Fitting a minibinder to a DUF1798 family protein

The site on this Fictibacillus DUF1798 family protein posed a problem of mixed chemistry. Its helices displayed aromatic and aliphatic side chains among acidic and basic ones, with polar loops alongside, so a binder had to cover greasy surface without stranding the charges around it.

The target sequence was MENRLLDLTEQLLSLNEEAYHYYMNTTKQAEHDADFYQTVKPFSDRLLPLAEEWKEQSFTFIETRAPKYLHKQQVEDAFENLQFVAVFAFQKDTKERRFTGLVRSIQYTLDIVKDRLDQENL

The starting binder, 87 residues long, was QKKKKFSNQIGIVLFMFYLIFSSAKSKSGKLSPKKVKIKLDKFEEILEENLDNKKLIKDFKEFKEEFGSKGFSDEVEKEVKRFIRKD

The two are predicted to dock like this:
């Protein structure tokens, strides 16, 4: 339901911010790339199921409410970018400007979904 | 016989590919070679745009060529799944 979509959106905003801060404060400073089994996969296992459900619930929201300036393609793009952020946050060779761009693009779309949910509840 | 594991970097790249690849499967679970190639070409672009690692990108290009010449096989999918689960 729409309360679940809001909850998922908030959790993804928090996880996207976590990935950003991990990259900035840990990955860039680290001598080696993060271990896949100890770091990358556990983060992905937290994020990706939520992102998948968020995508499905966002599609339902769009189909049933037709909110202004929110389209399925933006949701698809954000979902794809969440998959990339979940891995690129942990690679030393990740280009900072590109990574920050992914994080901001995700945040922009999540904020739109959250804003449209607030409008529907009024 | 020794178990062969992907390096941490190539394994992570193959994990990302596996995620994208799973979304390209048809309803029957069979993959279109054309859709897979489109996904591999797109993923190569994403790697080039986001990683400053020419060797890793070169290794992925070689994987992509090997995958293209052999087609998608159950053995390639099994290797990625094995990496994901850890031996």
């Amino acid at each position: 339901m729409e309360n679940r979509l809001l909850d998922l959106t908030e959790q993804l905003l928090s996880l996207n911010e976590e990935a950003y801060h991990y990259y900035m404060n840990t990955t860039k400073q680290a001598e080696h790339d993060a271990d896949f089994y100890q770091t990358v996969k556990p983060f992905s296992d937290r994020l990706l199921p939520l992102a998948e459900e968020w995508k499905e619930q966002s599609f339902t929201f769009i189909e049933t409410r037709a909110p202004k300036y929110l389209h399925k393609q933006q949701v698809e793009d954000a979902f794809e970018n969440l998959q990339f952020v979940a891995v690129f946050a942990f690679q030393k060779d990740t280009k900072e400007r590109r990574f920050t761009g992914l994080v901001r693009s995700i945040q922009y779309t999540l904020d739109i979904v959250k804003d449209r949910l607030d409008q529907e509840n009024l | 016989q020794k178990k062969k594991k992907f390096s941490n970097q190539i394994g992570i790249v193959l994990f990302m590919f596996y995620l994208i690849f799973s979304s390209a499967k048809s309803k029957s679970g069979k993959l279109s070679p054309k859709k897979v190639k489109i996904k591999l070409d797109k993923f190569e672009e994403i790697l080039e745009e986001n990683l400053d690692n020419k060797k890793l990108i070169k290794d992925f290009k070689e994987f992509k060529e090997e995958f293209g010449s052999k087609g998608f096989s159950d053995e390639v999918e099994k290797e990625v799944k094995r990496f994901i689960r850890k031996d």

Nothing was measured at the bench, and every structure and outcome here was computed. Initially, the binder's first helix lay against target F36, F84, V87 and F88, its second helix and the following loop ran from target F84 to R98, and its C-terminal end met target Y37. Each trial altered the working design, the best binder so far, and was compared with it.

The first trial changed I to T at position 46, in the second helix, and L to I at position 51, in the following loop. The pair's predicted affinity exceeded the starting binder's. T46 kept isoleucine's contacts with target F84 and F88, while I51 added target Q91 and D93 to leucine's F88 and T94. Binder K39 also gained a salt bridge to target E76. The branched isoleucine may have fitted the target loop better, but neither substitution was tested alone. Both were carried forward.

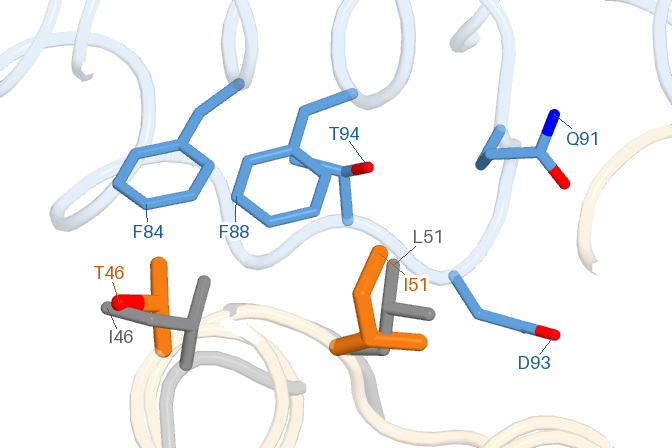
Positions 46 (I to T) and 51 (L to I) beside target F84, F88, Q91, D93 and T94, with old side chains gray, new ones orange and target residues blue. Dashes in these pictures mark polar contacts in a single prediction; the text counts only contacts that most of the models share.

Next came K to L at position 39, in the second helix, and modelled binding was about on par with the working design. Leucine gave up the lysine's salt bridges to target E76 and E80. Binder K27 picked up E76, however, and binder M16 and I20 gained aromatic contacts, which perhaps compensated. K39 stayed.

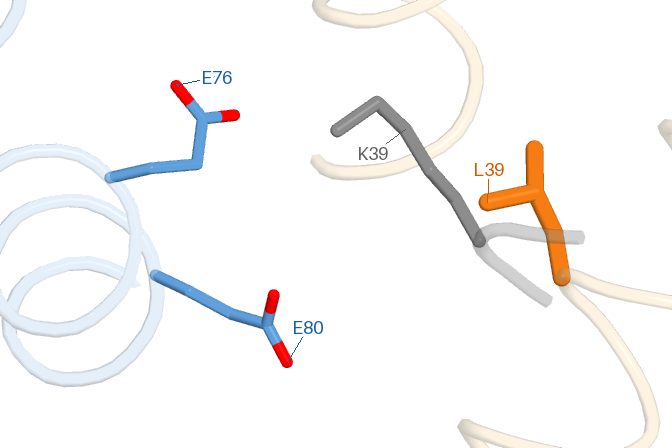
K to L at position 39, with target E76 and E80.

With F to R at position 15, in the first helix, and K to I at position 86, near the C terminus, predicted affinity fell sharply. The phenylalanine had nestled among target F36, V40, S44 and V87, whereas arginine held only F36. I86 lost the lysine's contact with target Y37 and merely grazed K41. A charge in a largely nonpolar hollow was a plausible culprit, though either substitution could have contributed.

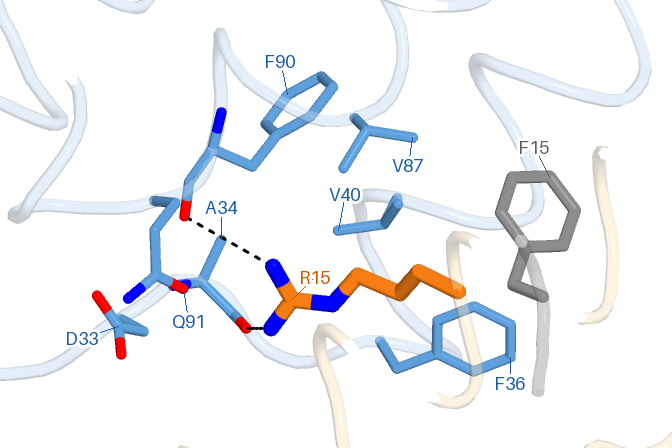
F to R at position 15, with target residues including F36, V40 and V87.

The computed affinity conferred by I to H at position 51 trailed that of the working design. Histidine still reached target F88, Q91 and D93 but lost T94. A flat, polar ring probably filled this corner less well than an aliphatic side chain, and a new salt bridge from binder D52 to target K95 did not make up the difference.

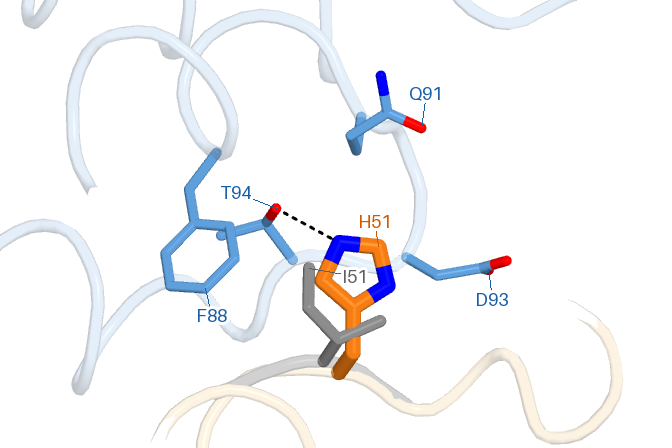
I to H at position 51, with target F88, Q91, D93 and T94.

In the same loop, N to Y at position 53 gave much weaker predicted binding. Asparagine had both touched target D93 and hydrogen-bonded to it, while tyrosine only touched it. The short amide apparently offered the aspartate a partner at a distance the long phenol could not match.

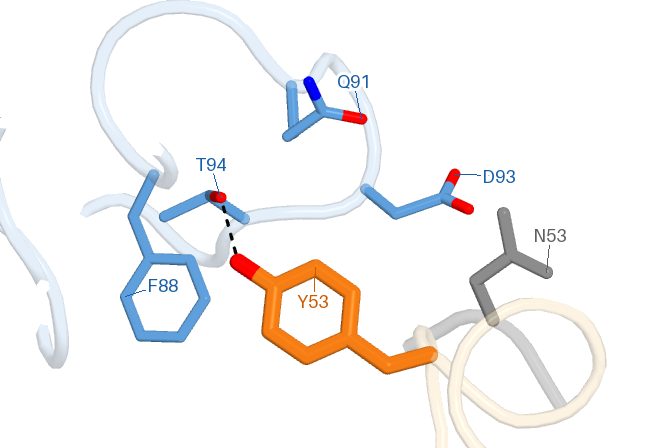
N to Y at position 53, with target F88, Q91, D93 and T94.

When the first helix received G to R at position 11, modelled affinity climbed. Glycine had scarcely reached target F36, but arginine lay against both F36 and Y37 and hydrogen-bonded to the latter. Its long stem and flat guanidinium group suit exposed aromatic rings, which probably explained the gain. R11 joined the working design.

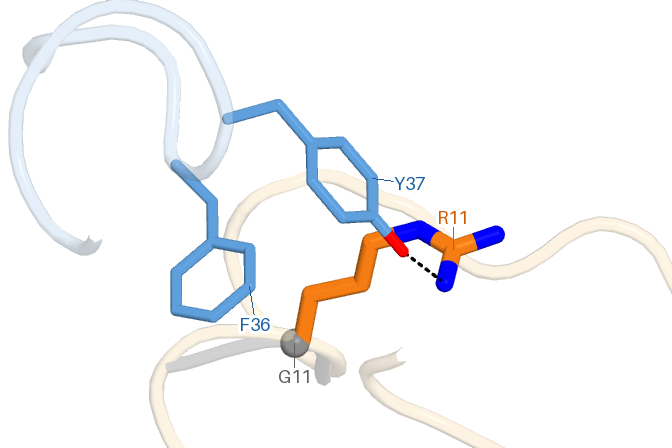
G to R at position 11, with target F36 and Y37.

The predicted affinity with G to K at position 68, in the third helix, surpassed the working design's. Neither residue made a lasting contact with the target, so the effect was presumably indirect, perhaps a steadier helix once glycine was gone. Binder F83 settled onto target F36, and binder E79 gained a hydrogen bond to target Y37 as R11 lost its own. K68 was retained.

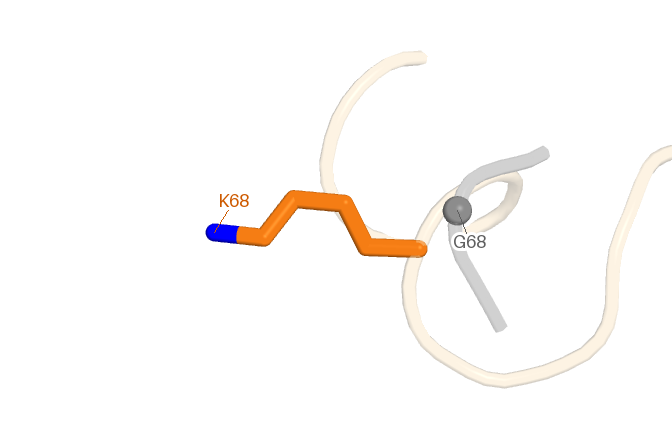
G to K at position 68, with no target residue close enough to draw.

Combining I to M at position 12, in the first helix, with K to L at position 39 left computed binding far weaker. Isoleucine had covered target F36 and V40; methionine kept V40 but left F36 for V87, F90 and Q91. L39 again forfeited both salt bridges, and binder F43 and L47 came off target F84 and F88. The methionine's wider reach did not rescue the pair, and its own effect remained unresolved.

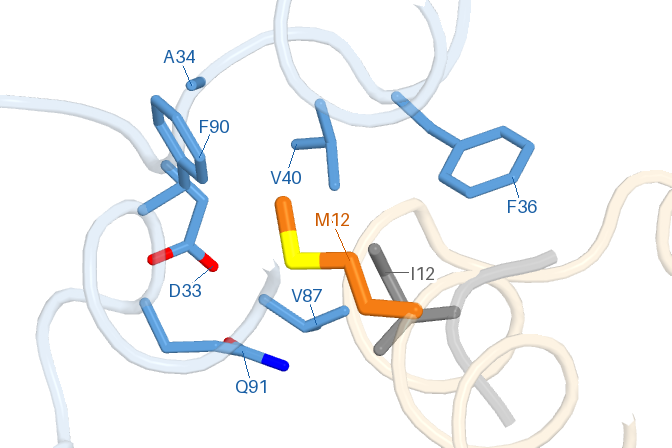
I to M at position 12, with target residues including F36, V40, V87, F90 and Q91.

With M to P at position 16, in the first helix, and R to Y at position 85, in the tail, predicted affinity dropped steeply. Proline hardly touched target V87, which methionine had covered, and it may have distorted the helix. Y85 lay against target K41, abandoning the arginine's place by D45 and P49. The two effects could not be separated.

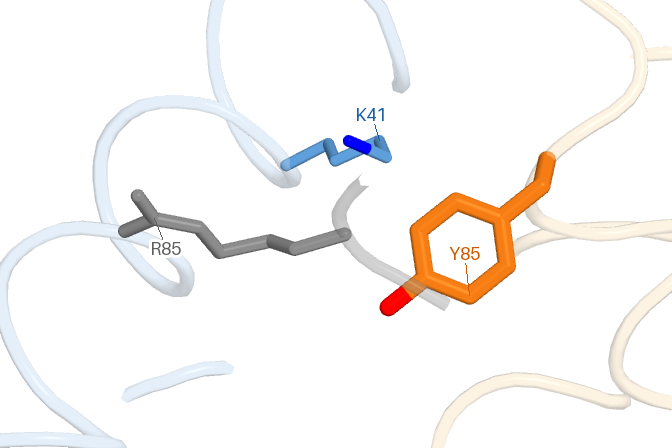
R to Y at position 85, with target K41 and the old binder laid onto the new pose.

The modelled affinity conferred by L to Q at position 19, in the first helix, lagged far behind the working design's. Leucine had rested on target Q83 and hydrogen-bonded to it through the binder backbone. Glutamine instead bonded to the backbone of Q83 and leaned on target L48. Placing an amide against that nonpolar neighbour may have cost more than the bond returned.

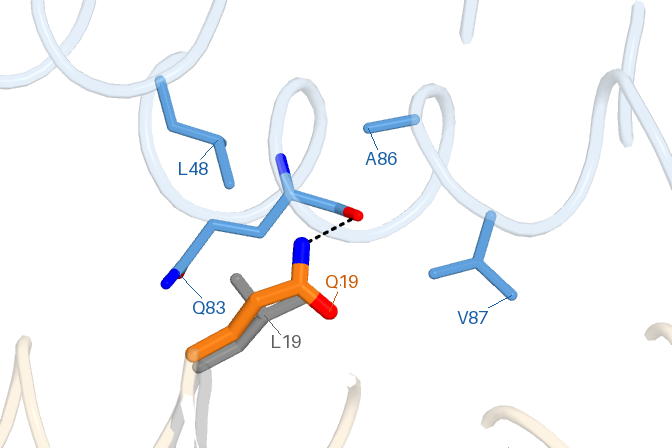
L to Q at position 19, with target L48, Q83, A86 and V87.

For M to L at position 16, predicted binding was much weaker. Both side chains contacted target V87, and the only loss was the backbone hydrogen bond from binder L19 to target Q83. The contacts hardly explained so large an effect, though the helix may have needed methionine's unbranched flexibility to sit properly.

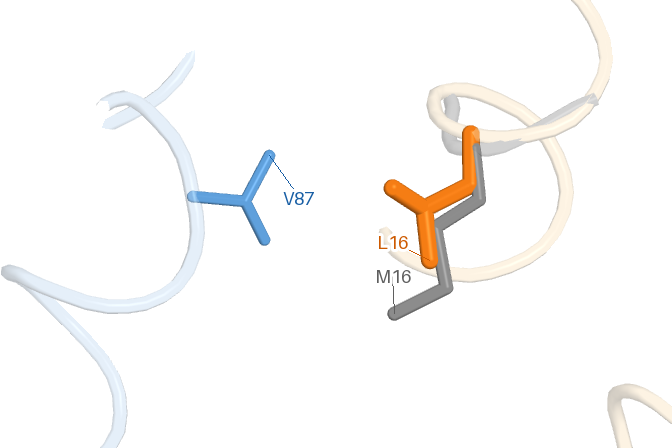
M to L at position 16, with target V87.

When L to Q at position 19 was paired with I to R at position 38, in the second helix, computed affinity slipped. Q19 again traded leucine's packing on target Q83 for L48, this time preserving the binder's backbone hydrogen bond to Q83. Position 38 made no stable target contact with either residue. The loss was smaller than with Q19 alone, so R38 may have helped indirectly.

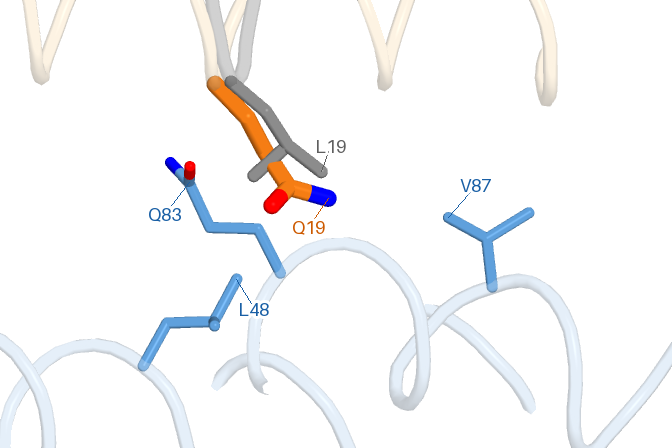
L to Q at position 19, with target L48, Q83 and V87.

Tried alone on the design now carrying R11 and K68, K to L at position 39 gave a predicted affinity well below the working design's. The salt bridges to target E76 and E80 vanished, and binder F43 left target F84. Unlike in the second trial, binder K27 did not step in at E76. The lysine's value evidently depended on the rest of the binder.

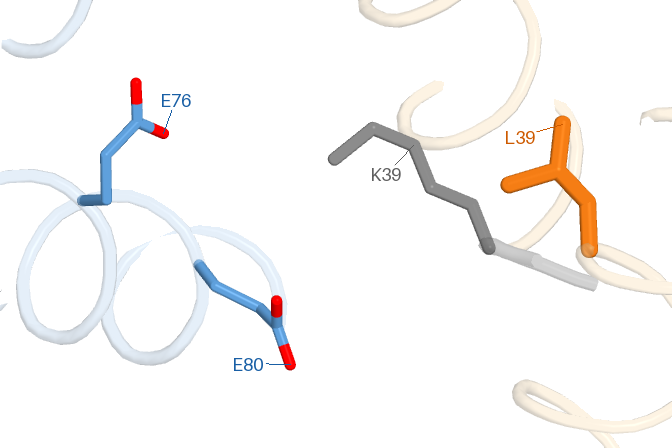
K to L at position 39, with target E76 and E80.

With I to K at position 12 and K to A at position 27, in the loop after the first helix, modelled binding was far weaker. K12 formed a salt bridge to target D33 but surrendered isoleucine's packing on F36 and V40. A27 lost only a glancing contact with target E56. An exposed ion pair was probably poor payment for hydrophobic burial, although position 12 was not tested alone.

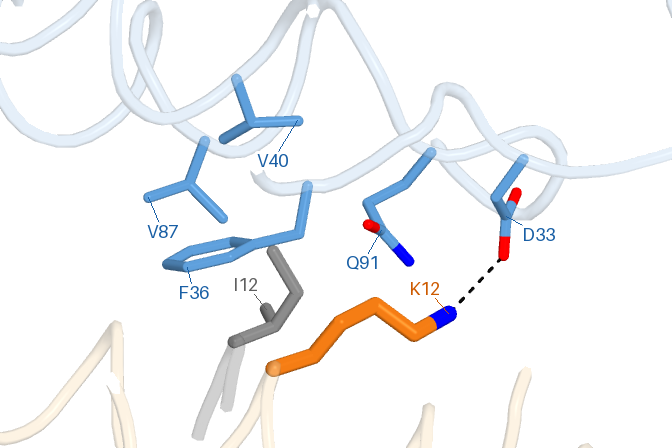
I to K at position 12, with target D33, F36, V40, V87 and Q91.

When the end of the second helix took N to Y at position 50, predicted affinity declined. Tyrosine preserved the asparagine's contacts with target F88 and R98 and its backbone hydrogen bond to K95, and added F99 and L102. Yet binder L19 lost its hydrogen bond to target Q83, hinting that the bulky ring had shifted the binder.

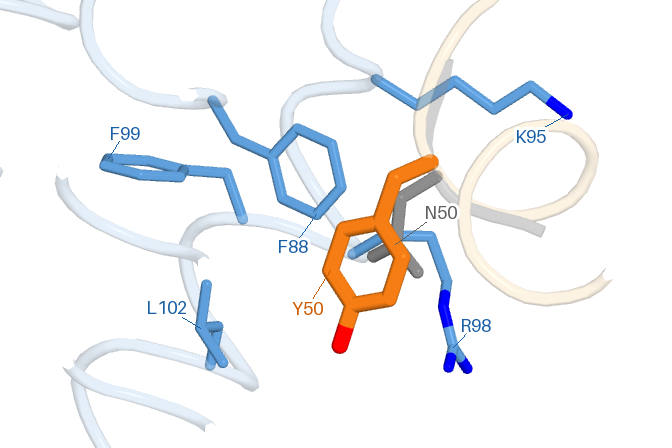
N to Y at position 50, with target F88, K95, R98, F99 and L102.

The computed affinity conferred by R to W at position 85 fell far short of the working design's. Tryptophan left target D45 and P49 for F36 and K41, with a backbone hydrogen bond to Y37, while binder E79 and F83 lost their hold on target Y37 and F36. Y85 had been accompanied by the same losses, suggesting that an aromatic here pulled the tail away from a better arrangement.

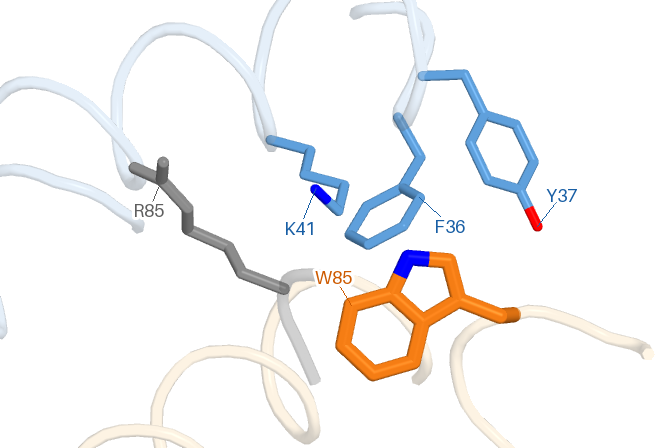
R to W at position 85, with target F36, Y37 and K41 and the old binder laid onto the new pose.

The best design overall came from the seventh trial and carried R11, T46, I51 and K68. It was predicted to bind far better than the starting binder, with a confidently modelled interface.

Its sequence was QKKKKFSNQIRIVLFMFYLIFSSAKSKSGKLSPKKVKIKLDKFEETLEENIDNKKLIKDFKEFKEEFKSKGFSDEVEKEVKRFIRKD

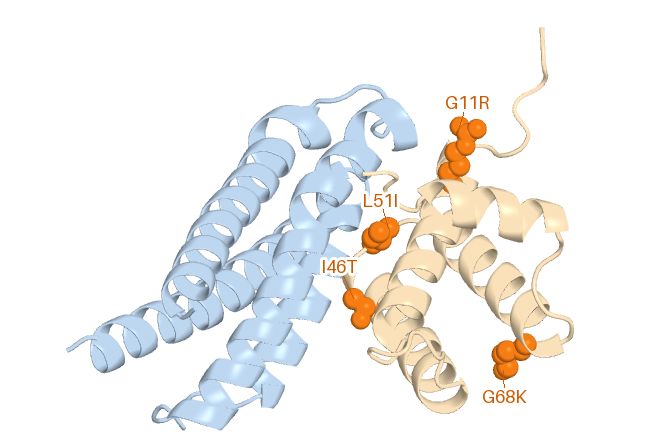
The final complex, with the target pale blue, the binder pale orange and side chains that differ from the start as orange spheres.

For this target, the predictions favored a nonpolar first-helix face, with binder I12, F15 and M16 covering target F36, V40 and V87, and L19 against target Q83. At the edge, they favored arginine at binder position 11 over target F36 and Y37. Binder F43, T46 and L47 covered target F84 and F88, while the loop did best with aliphatic I51 beside target F88 and the small amide of N53 bonded to target D93. Binder K39 facing target E76 and E80, R85 beside target D45, and lysine over glycine at position 68 completed the preferred pattern. The predictions argued against glutamine at binder position 19, leucine at 16, histidine at 51 and aromatics at 50, 53 or 85, and, less certainly because they came in paired substitutions, against charges at 12 or 15 and proline at 16.